Changes to a minibinder against a Clostridium PqqD family chaperone

Target, a lasso peptide biosynthesis chaperone of the PqqD family: MVSKLISLDSIVSQKEDVDVTELNKEKIMMDLDKGKYFMLNETGSAIWDTINEPKSVSEIIESIIKEYDIDRETCESTVLEYLEKLRHEEIVFIN

Starting binder, an 88-residue minibinder: QNNHKPIEELNKDYSEEQHKAIARIFKKTKKKVLKLKKEKGLSKEEIAEKVKKYMLEDFAKAKELGIPVSDVEQSIAIFILVLVIINQ

Predicted starting complex, target first:
């Protein structure tokens, strides 16, 4: 699949049937369908927590900026980069 | 170590059959232990004991069927499921 670029208007949703637990502000995740488990770092965990229901990338960015002292340009590039990696592992879906 | 990677797969060197066996074993044990927890109540120690017992039994059966999972990976899967159930 030639990658479709993720944009600010893209809608992000979490994969269902993923078990999540926390260890020291990071997450350990188990994809119950695939039998794969992952470590999600602190930044990725923060992004994951914003997606409690389907949200646009812009909504995710706004949620993070409200909670963290980070400039918008840095937040935007970080969120886009991290969402692509989460999509690659198929634990989030982008429409 | 550099924490640059947002997400890292911990068992990526396994085959599709091994991943599916892990998924099946994880789901089966989770269902069993959650049912017992709901019906009887279980301490954290009892959860760990039952998860370990059931998963080790099923990993042994998978090995007999030609789908071995290493002792280290079994321990990791057991640890993850214990935490998942305890932190529910």
């Amino acid at each position: 699949m030639v990658s479709k670029l993720i944009s600010l208007d893209s809608i992000v949703s979490q994969k269902e049937d993923v078990d999540v637990t926390e260890l020291n502000k990071e997450k350990i995740m188990m994809d119950l369908d695939k039998g794969k488990y992952f470590m999600l770092n602190e930044t990725g965990s923060a992004i994951w927590d914003t997606i409690n229901e389907p949200k646009s990338v812009s909504e995710i960015i706004e949620s993070i900026i409200k909670e963290y002292d980070i400039d918008r340009e840095t937040c935007e590039s970080t969120v886009l980069e991290y969402l692509e990696k989460l999509r690659h592992e198929e634990i989030v879906f982008i429409n | 170590q550099n924490n640059h990677k947002p997400i890292e797969e911990l068992n990526k060197d396994y085959s599709e059959e091994q991943h599916k066996a892990i998924a099946r074993i994880f789901k089966k044990t989770k269902k069993k232990v959650l049912k017992l927890k709901k019906e009887k109540g279980l301490s954290k120690e009892e959860i760990a004991e039952k998860v370990k017992k059931y998963m080790l039994e099923d990993f042994a059966k998978a090995k007999e069927l030609g789908i071995p999972v290493s002792d280290v990976e079994q321990s990791i899967a057991i640890f993850i499921l214990v935490l998942v159930i305890i932190n529910q």

The site centred on the target's strand from Gly35 to Leu40, which paired with a short strand near the binder's N-terminus. On one side, the binder's opening loop lay by the target's Asn41 and the helix carrying Tyr82, Lys85 and Leu86. On the other, the binder's first and third helices covered a strand surface that included the target's Asp19, Thr21, Ile28, Met30 and Tyr37.

All structures and all shifts in binding described here were computed, and none was checked by experiment. Each variant was made from the best design up to that point, called the working design, and compared with it. Every change was to the binder.

1. What leucine in place of Asn11 did was reduce predicted binding. The asparagine, in the loop after the binder's strand, had hydrogen-bonded to the backbone of the target's Gly35 and Tyr37. Leucine still rested against Tyr37 but had no polar group to make those bonds, which probably explained the decline. The binder's Leu10 also lost contact with the target's Phe38. Asn11 stayed.

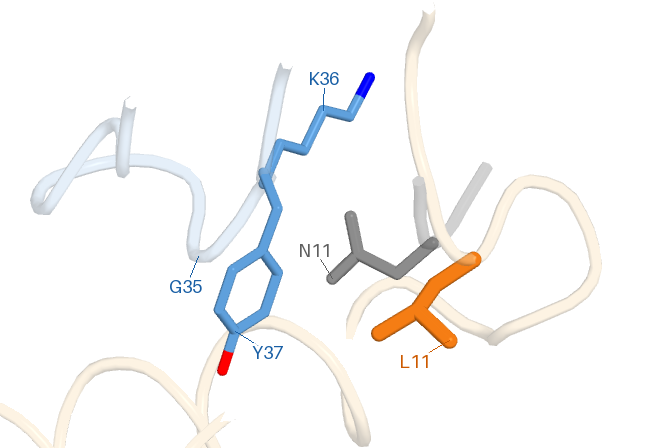
Leucine in place of Asn11, with the old side chain in gray, the new one in orange and the target's Gly35, Lys36 and Tyr37 in blue. Each close-up shows one of several predicted models, with close polar atoms joined by dashes; a bond that most other predictions lack is treated as absent in the text.

2. For methionine in place of both Ile7 and Ala23, the model expected binding to fall. Ile7, on the binder's strand, had nestled among the target's Phe38, Leu40, Leu86, Glu89 and Ile91. Methionine traded the last two for Tyr82 and Lys85, while Met23, in the first helix, pressed against the target's Asp33. The binder shifted on the site. A flexible chain may have filled the hydrophobic patch less well than isoleucine, but the two changes could not be separated, and neither was kept.

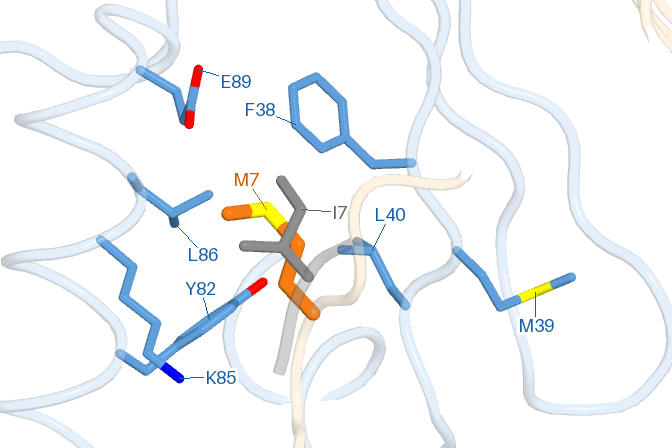
Methionine in place of Ile7, shown with the target's Phe38, Leu40, Tyr82, Leu86 and Glu89.

3. The binder was altered by phenylalanine in place of Pro6, glutamine in place of His19 and tyrosine in place of Lys27. Its predicted grip was greatly loosened. Pro6 had lain against the target's Tyr82 and Lys85, His19 had bonded to the backbone of its Gly35, and Lys27 had formed a salt bridge with its Asp33. The variant could not be placed reliably on the target, so there were no new contacts to show which change mattered. All were dropped.

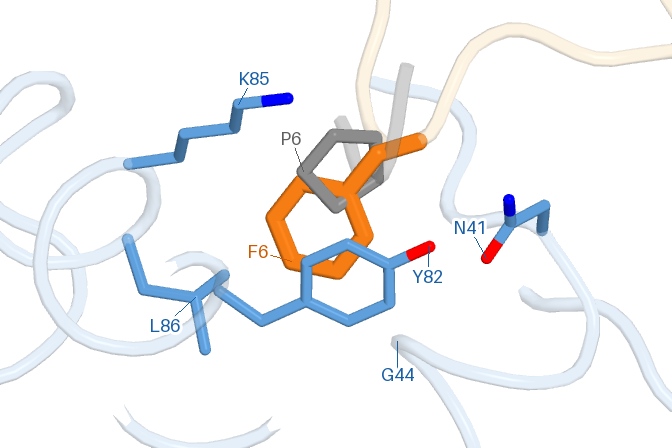
Phenylalanine in place of Pro6, near the target's Asn41, Tyr82 and Lys85.

4. With glutamine in place of Asn3 and proline in place of Leu10, affinity was predicted to fall. Position 3 only grazed the target either way. Leu10 had made a backbone hydrogen bond with the target's Tyr37 and touched Tyr37, Phe38 and Met39, whereas proline kept only a contact with Tyr37. Proline has no backbone NH and suits strand pairing poorly, which made it the likelier cause. The bond from the binder's Pro6 to the target's Asn41 also went. The working design stood.

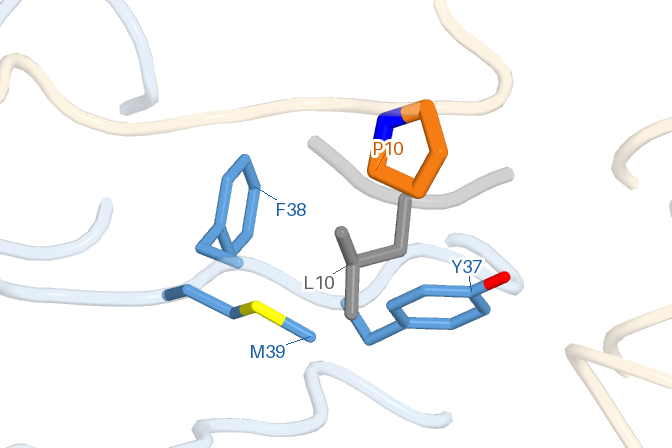
Proline in place of Leu10, beside the target's Tyr37, Phe38 and Met39.

5. What tyrosine in place of Lys5 and valine in place of Pro6 did was boost predicted binding. Tyr5 kept the lysine's backbone bond to the target's Asn41, and added packing against that residue and a hydrogen bond to the target's Glu26. Val6 reproduced the proline's contacts with the target's Asn41, Tyr82 and Lys85. The binder's Tyr14 gained a bond to the target's Tyr37, although its Ile76 drew away from that ring. The tyrosine's added contacts offered a plausible reason, but neither change was tested alone. Both entered the working design.

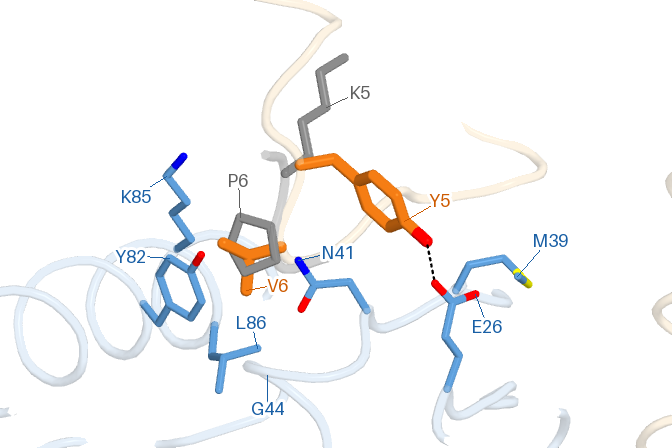
Tyrosine in place of Lys5 and valine in place of Pro6, with the target's Glu26, Asn41, Tyr82 and Lys85.

6. For lysine in place of Glu8, the model expected binding to fall. This strand position met the target's Met39 through a backbone hydrogen bond, which survived the reversal of charge. The binder's Tyr14 lost its bond to the target's Tyr37, but nothing at position 8 itself accounted for the result. The change was not adopted here.

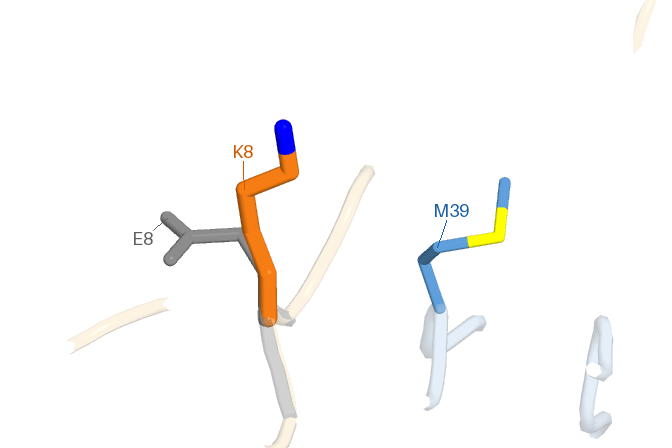
Lysine in place of Glu8, opposite the target's Met39.

7. The binder was altered by phenylalanine in place of His4. Its modelled grip was much weakened. Neither side chain held a lasting contact with the target from this spot in the opening loop, so the contacts left the large drop unexplained. The working design was unchanged.

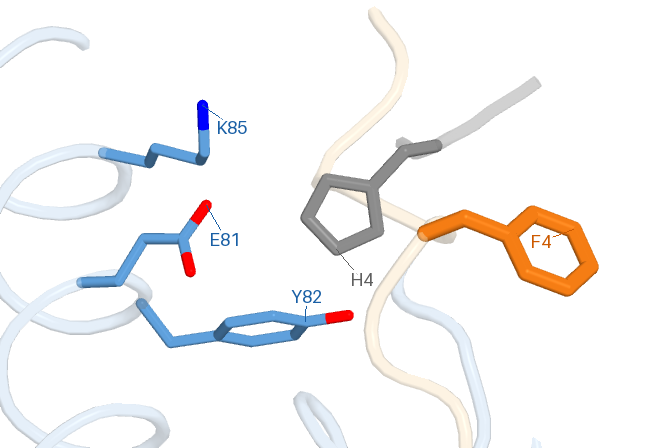
Phenylalanine in place of His4, with the target's Glu81, Tyr82 and Lys85.

8. With phenylalanine in place of His4 and tyrosine in place of Phe26, affinity was predicted to rise. Phe4 again made no stable contact. In the first helix, Tyr26 kept the old ring's packing on the target's Met30 and Leu32, and also lay against the target's Asp19 and hydrogen-bonded to it. The binder's Glu73 and Ile76 gained contacts with the target's Tyr37, while its Tyr14 bond and Lys27 salt bridge were lost. Only Tyr26 distinguished this variant from the previous one, so it appeared responsible, probably because a hydroxyl suited the acidic rim of a hydrophobic patch. Both changes were carried forward.

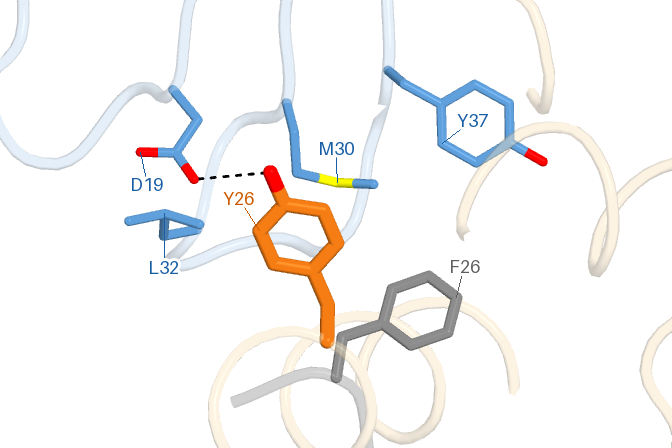
Tyrosine in place of Phe26, with the target's Asp19, Met30, Leu32 and Tyr37.

9. What lysine in place of His19 did was leave predicted binding about as it was. The histidine, in the first helix, had bonded to the backbone of the target's Gly35 and leaned on Lys36. Lysine simply rested against Gly35, which suggested that the histidine's bond contributed little. With no gain, the working design kept His19.

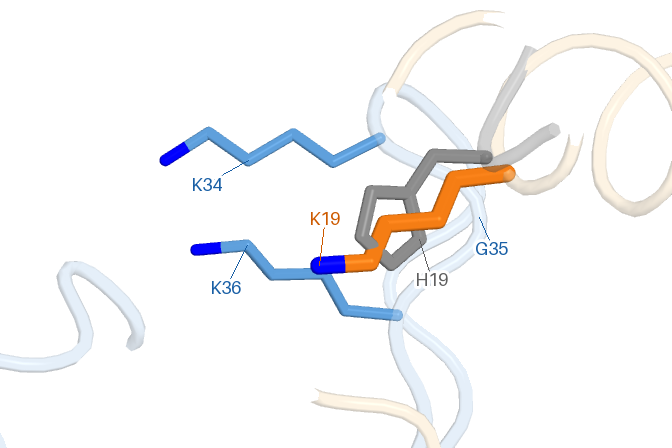
Lysine in place of His19, next to the target's Lys34, Gly35 and Lys36.

10. For alanine in place of Leu10 and tryptophan in place of Glu73, the model expected binding to fall sharply. Both original residues had hydrogen-bonded to the target's Tyr37, Leu10 through its backbone and Glu73 from the third helix. No dependable bound structure emerged. Alanine would have removed most of the leucine's packing and tryptophan may have crowded Tyr37, but either could have been the cause. Both were discarded.

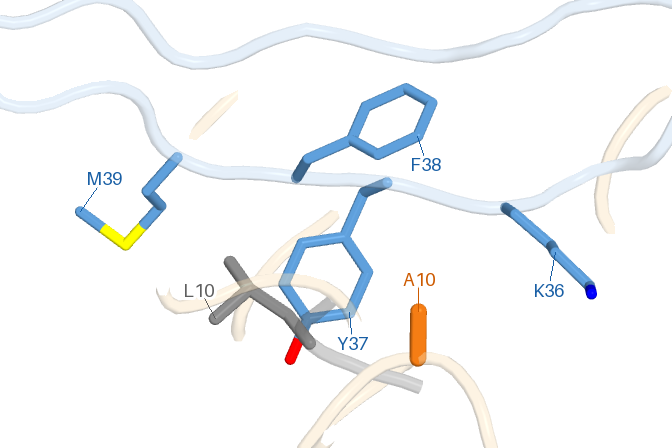
Alanine in place of Leu10, with the target's Lys36, Tyr37, Phe38 and Met39.

11. The binder was altered by glycine in place of Glu9, alanine in place of Ile22 and isoleucine in place of Val84. Its predicted hold became far looser. Gly9 gave up packing on the target's Lys36 and Phe38 and a salt bridge to Lys36, and Ala22 no longer covered the target's Met30 and Tyr37. Ile84 added a contact with the target's Thr21, but the binder moved and its opening loop lost backbone bonds to the target's Asn41. Trimming two interface side chains probably outweighed the addition. None was kept.

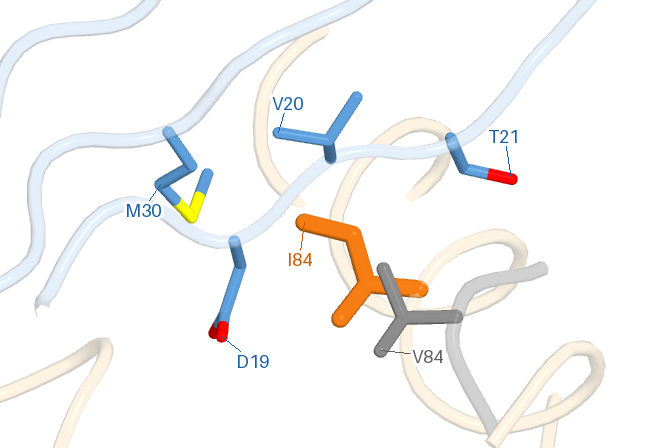
Isoleucine in place of Val84, near the target's Asp19, Val20, Thr21 and Met30.

12. With asparagine in place of Glu73, affinity was predicted to rise. Asparagine preserved the glutamate's hydrogen bonding to the target's Tyr37 and now packed against that residue too, and the binder's His19 settled against the target's Gly35. A shorter, neutral side chain may have fitted closer to the tyrosine without the cost of partly burying a charge. Asn73 joined the working design.

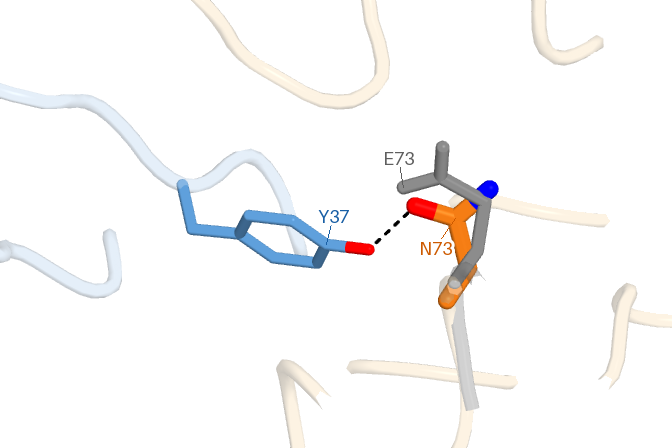
Asparagine in place of Glu73, beside the target's Tyr37.

13. What lysine in place of both Glu8 and His19, together with leucine in place of Lys50, did was boost predicted binding. Lys8 and Lys19 kept their predecessors' contacts, and position 50, in the second helix, stayed clear of the target. The opening loop, however, rearranged. Phe4 made backbone bonds to the target's Asn41 and Thr43 and lay against Thr43, while Tyr5 lost its backbone bond to Asn41 and Val6 left the target's Tyr82 and Lys85. Neither lysine had helped alone in earlier designs and Leu50 was never tested alone, so no single change could be credited. All three were carried forward.

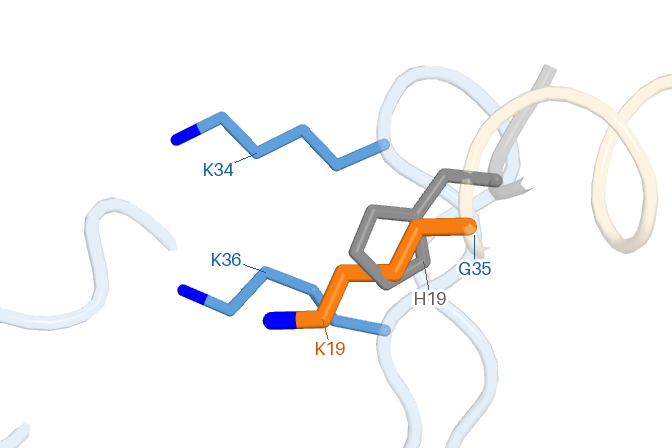
Lysine in place of His19, shown with the target's Lys34, Gly35 and Lys36.

14. For lysine in place of Tyr5 and glycine in place of Ala23, the model expected binding to fall. In the working design, Tyr5 occupied a pocket lined by the target's Thr43, Gly44, Ile47, Thr78, Val79 and Tyr82. Lysine abandoned it for the target's Lys85, and neighbouring backbone bonds to the target's Thr43 and Asn41 were lost. Position 23 only brushed the target. Emptying the pocket was the likelier cause, although glycine could also have weakened the first helix. Neither change was retained.

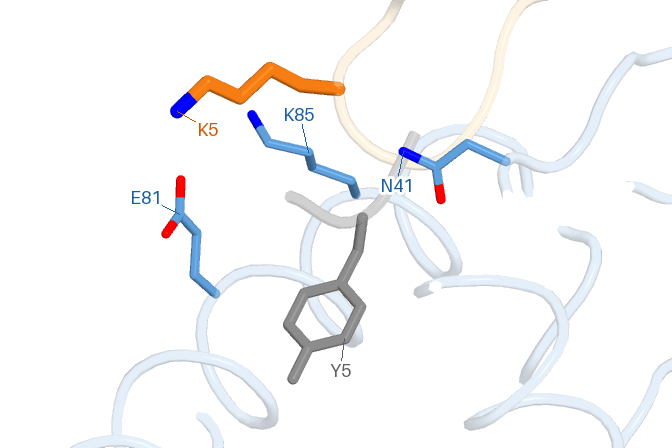
Lysine in place of Tyr5, with the old binder laid onto the new pose and the target's Asn41, Glu81 and Lys85 drawn.

15. The binder was altered by glycine in place of both Val6 and Ala23, and lysine in place of Ala60. Its computed grip was loosened. Gly6 kept a backbone bond to the target's Asn41 and gained one to Tyr82, but lost the valine's packing on Asn41. The binder's Phe4 let go of the target's Asn41 and Thr43. Positions 23 and 60 had little or no contact, so a more flexible opening loop was a plausible, unproven reason. The variant was set aside.

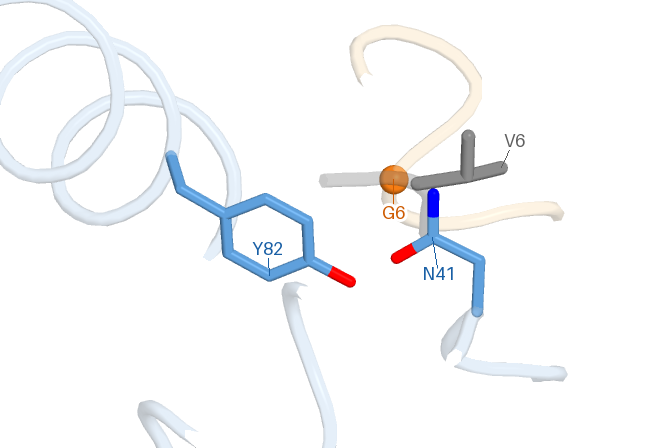
Glycine in place of Val6, with the target's Asn41 and Tyr82.

16. With serine in place of Val6 and isoleucine in place of Asn11, affinity was predicted to fall steeply. Ser6 lost all contact with the target's Asn41 and only skimmed Met39, and the binder's Tyr5 left the target's Thr43 and Gly44. Ile11, like leucine earlier, could not bond to the backbone of the target's Gly35 and Tyr37. The binder's strand thus appeared to lose its fastening at both ends, which new third-helix contacts with the target's Thr21 did not offset. Both changes were dropped.

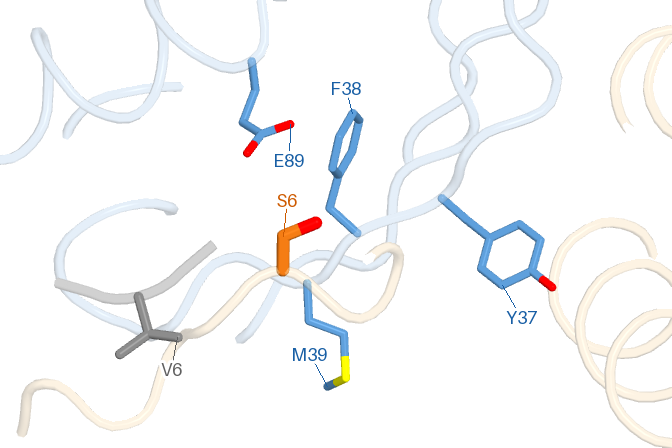
Serine in place of Val6, with the old binder laid onto the new pose and the target's Tyr37, Phe38, Met39 and Glu89 drawn.

17. What leucine in place of both Phe4 and Asn11 did was greatly reduce predicted binding. Leu4 left the target's Asn41 and Thr43 for Leu40, Tyr82, Lys85 and Leu86. The binder shifted, and its Tyr5 lost the target's Thr43, Gly44 and Ile47. Leu11 again lacked the asparagine's hydrogen bonds. These losses together probably outweighed a new salt bridge from the binder's Lys8 to the target's Glu89. The working design stood.

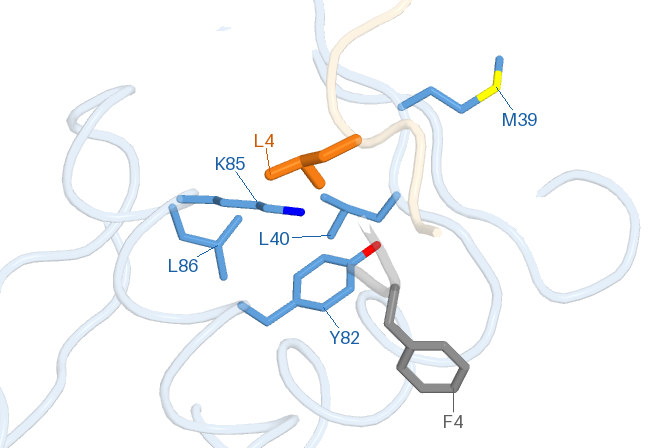
Leucine in place of Phe4, with the old binder laid onto the new pose and the target's Leu40, Tyr82, Lys85 and Leu86 drawn.

18. For tyrosine in place of Phe4 and leucine in place of Ile76, the model expected binding to fall. Leu76, in the third helix, touched the target's Tyr37 as isoleucine had. Tyr4 exchanged the backbone bonds to the target's Asn41 and Thr43 for packing on Tyr82, and the binder's Tyr5 moved from the target's Thr43, Gly44 and Ile47 toward Met39. The rearranged loop seemed the likelier cause, though the changes were not tested apart. Neither was kept.

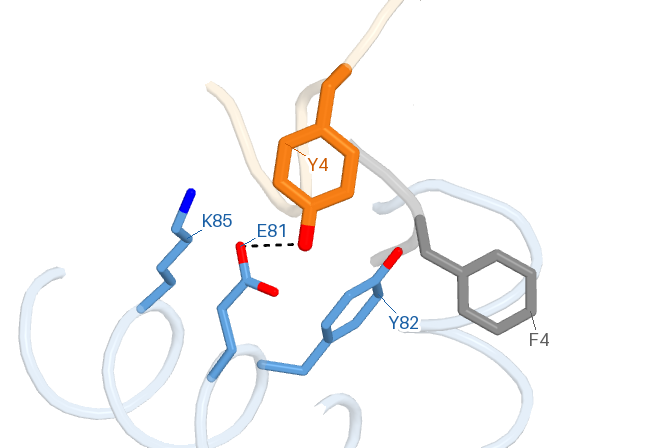
Tyrosine in place of Phe4, near the target's Glu81, Tyr82 and Lys85.

19. The binder was altered by glutamate in place of Leu10. Its predicted grip was severely loosened. Glutamate still touched the target's Tyr37 but lost the backbone bond to it and the packing on Phe38 and Met39, and the binder's Val6 loosened from the target's Asn41. This single change suggested that the position needed a sizeable hydrophobic side chain, in keeping with the proline and alanine variants. Leu10 stayed.

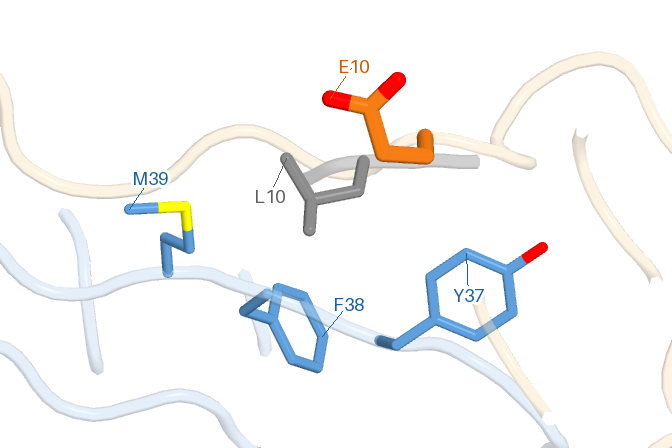
Glutamate in place of Leu10, beside the target's Tyr37, Phe38 and Met39.

The best design overall was variant 13, which was predicted to bind far better than the start and had a confidently modelled interface. It carried Phe4, Tyr5, Val6, Lys8, Lys19, Tyr26, Leu50 and Asn73.

Final binder: QNNFYVIKELNKDYSEEQKKAIARIYKKTKKKVLKLKKEKGLSKEEIAELVKKYMLEDFAKAKELGIPVSDVNQSIAIFILVLVIINQ

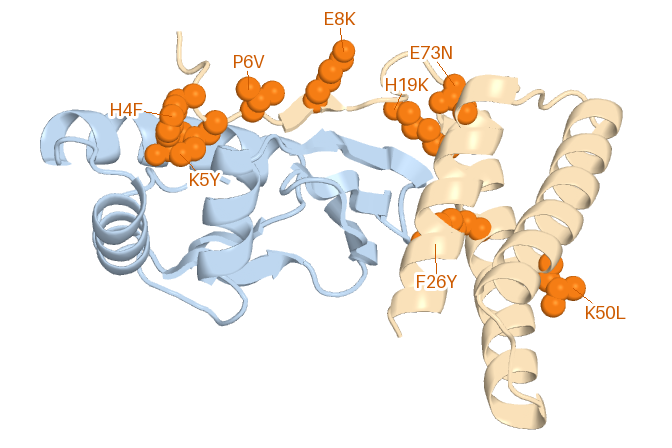
The whole final complex, with the target in pale blue, the binder in pale orange and the side chains that differ from the start as orange spheres.

For this target, the predictions favored a binder strand paired along the target's Tyr37 to Asn41 and held at both ends. At one end, binder position 10 called for a hydrophobic side chain such as leucine, and position 11 for asparagine to bond to the target's backbone. At the other, they favored tyrosine at position 5, in the pocket by the target's Ile47, Val79 and Tyr82, flanked by the binder's Phe4 and Val6. Phe4 depended on context, having lowered predicted binding when introduced alone. Between the ends, the binder's Ile7 covered the target's Phe38, Leu40 and Leu86.

On the binder's helices, the predictions favored tyrosine at position 26 to reach the target's Asp19, and a small neutral amide at position 73 against the target's Tyr37, with the binder's Ile22, Ile76 and Ile80 packed around the same ring. They weighed against a charge at position 10 and a purely hydrophobic side chain at 11. On the weaker evidence of combined changes, they also weighed against proline or alanine at 10, glycine or serine at 6, trimming the side chains at 9 and 22, and loop changes that drew the binder's Tyr5 out of its pocket.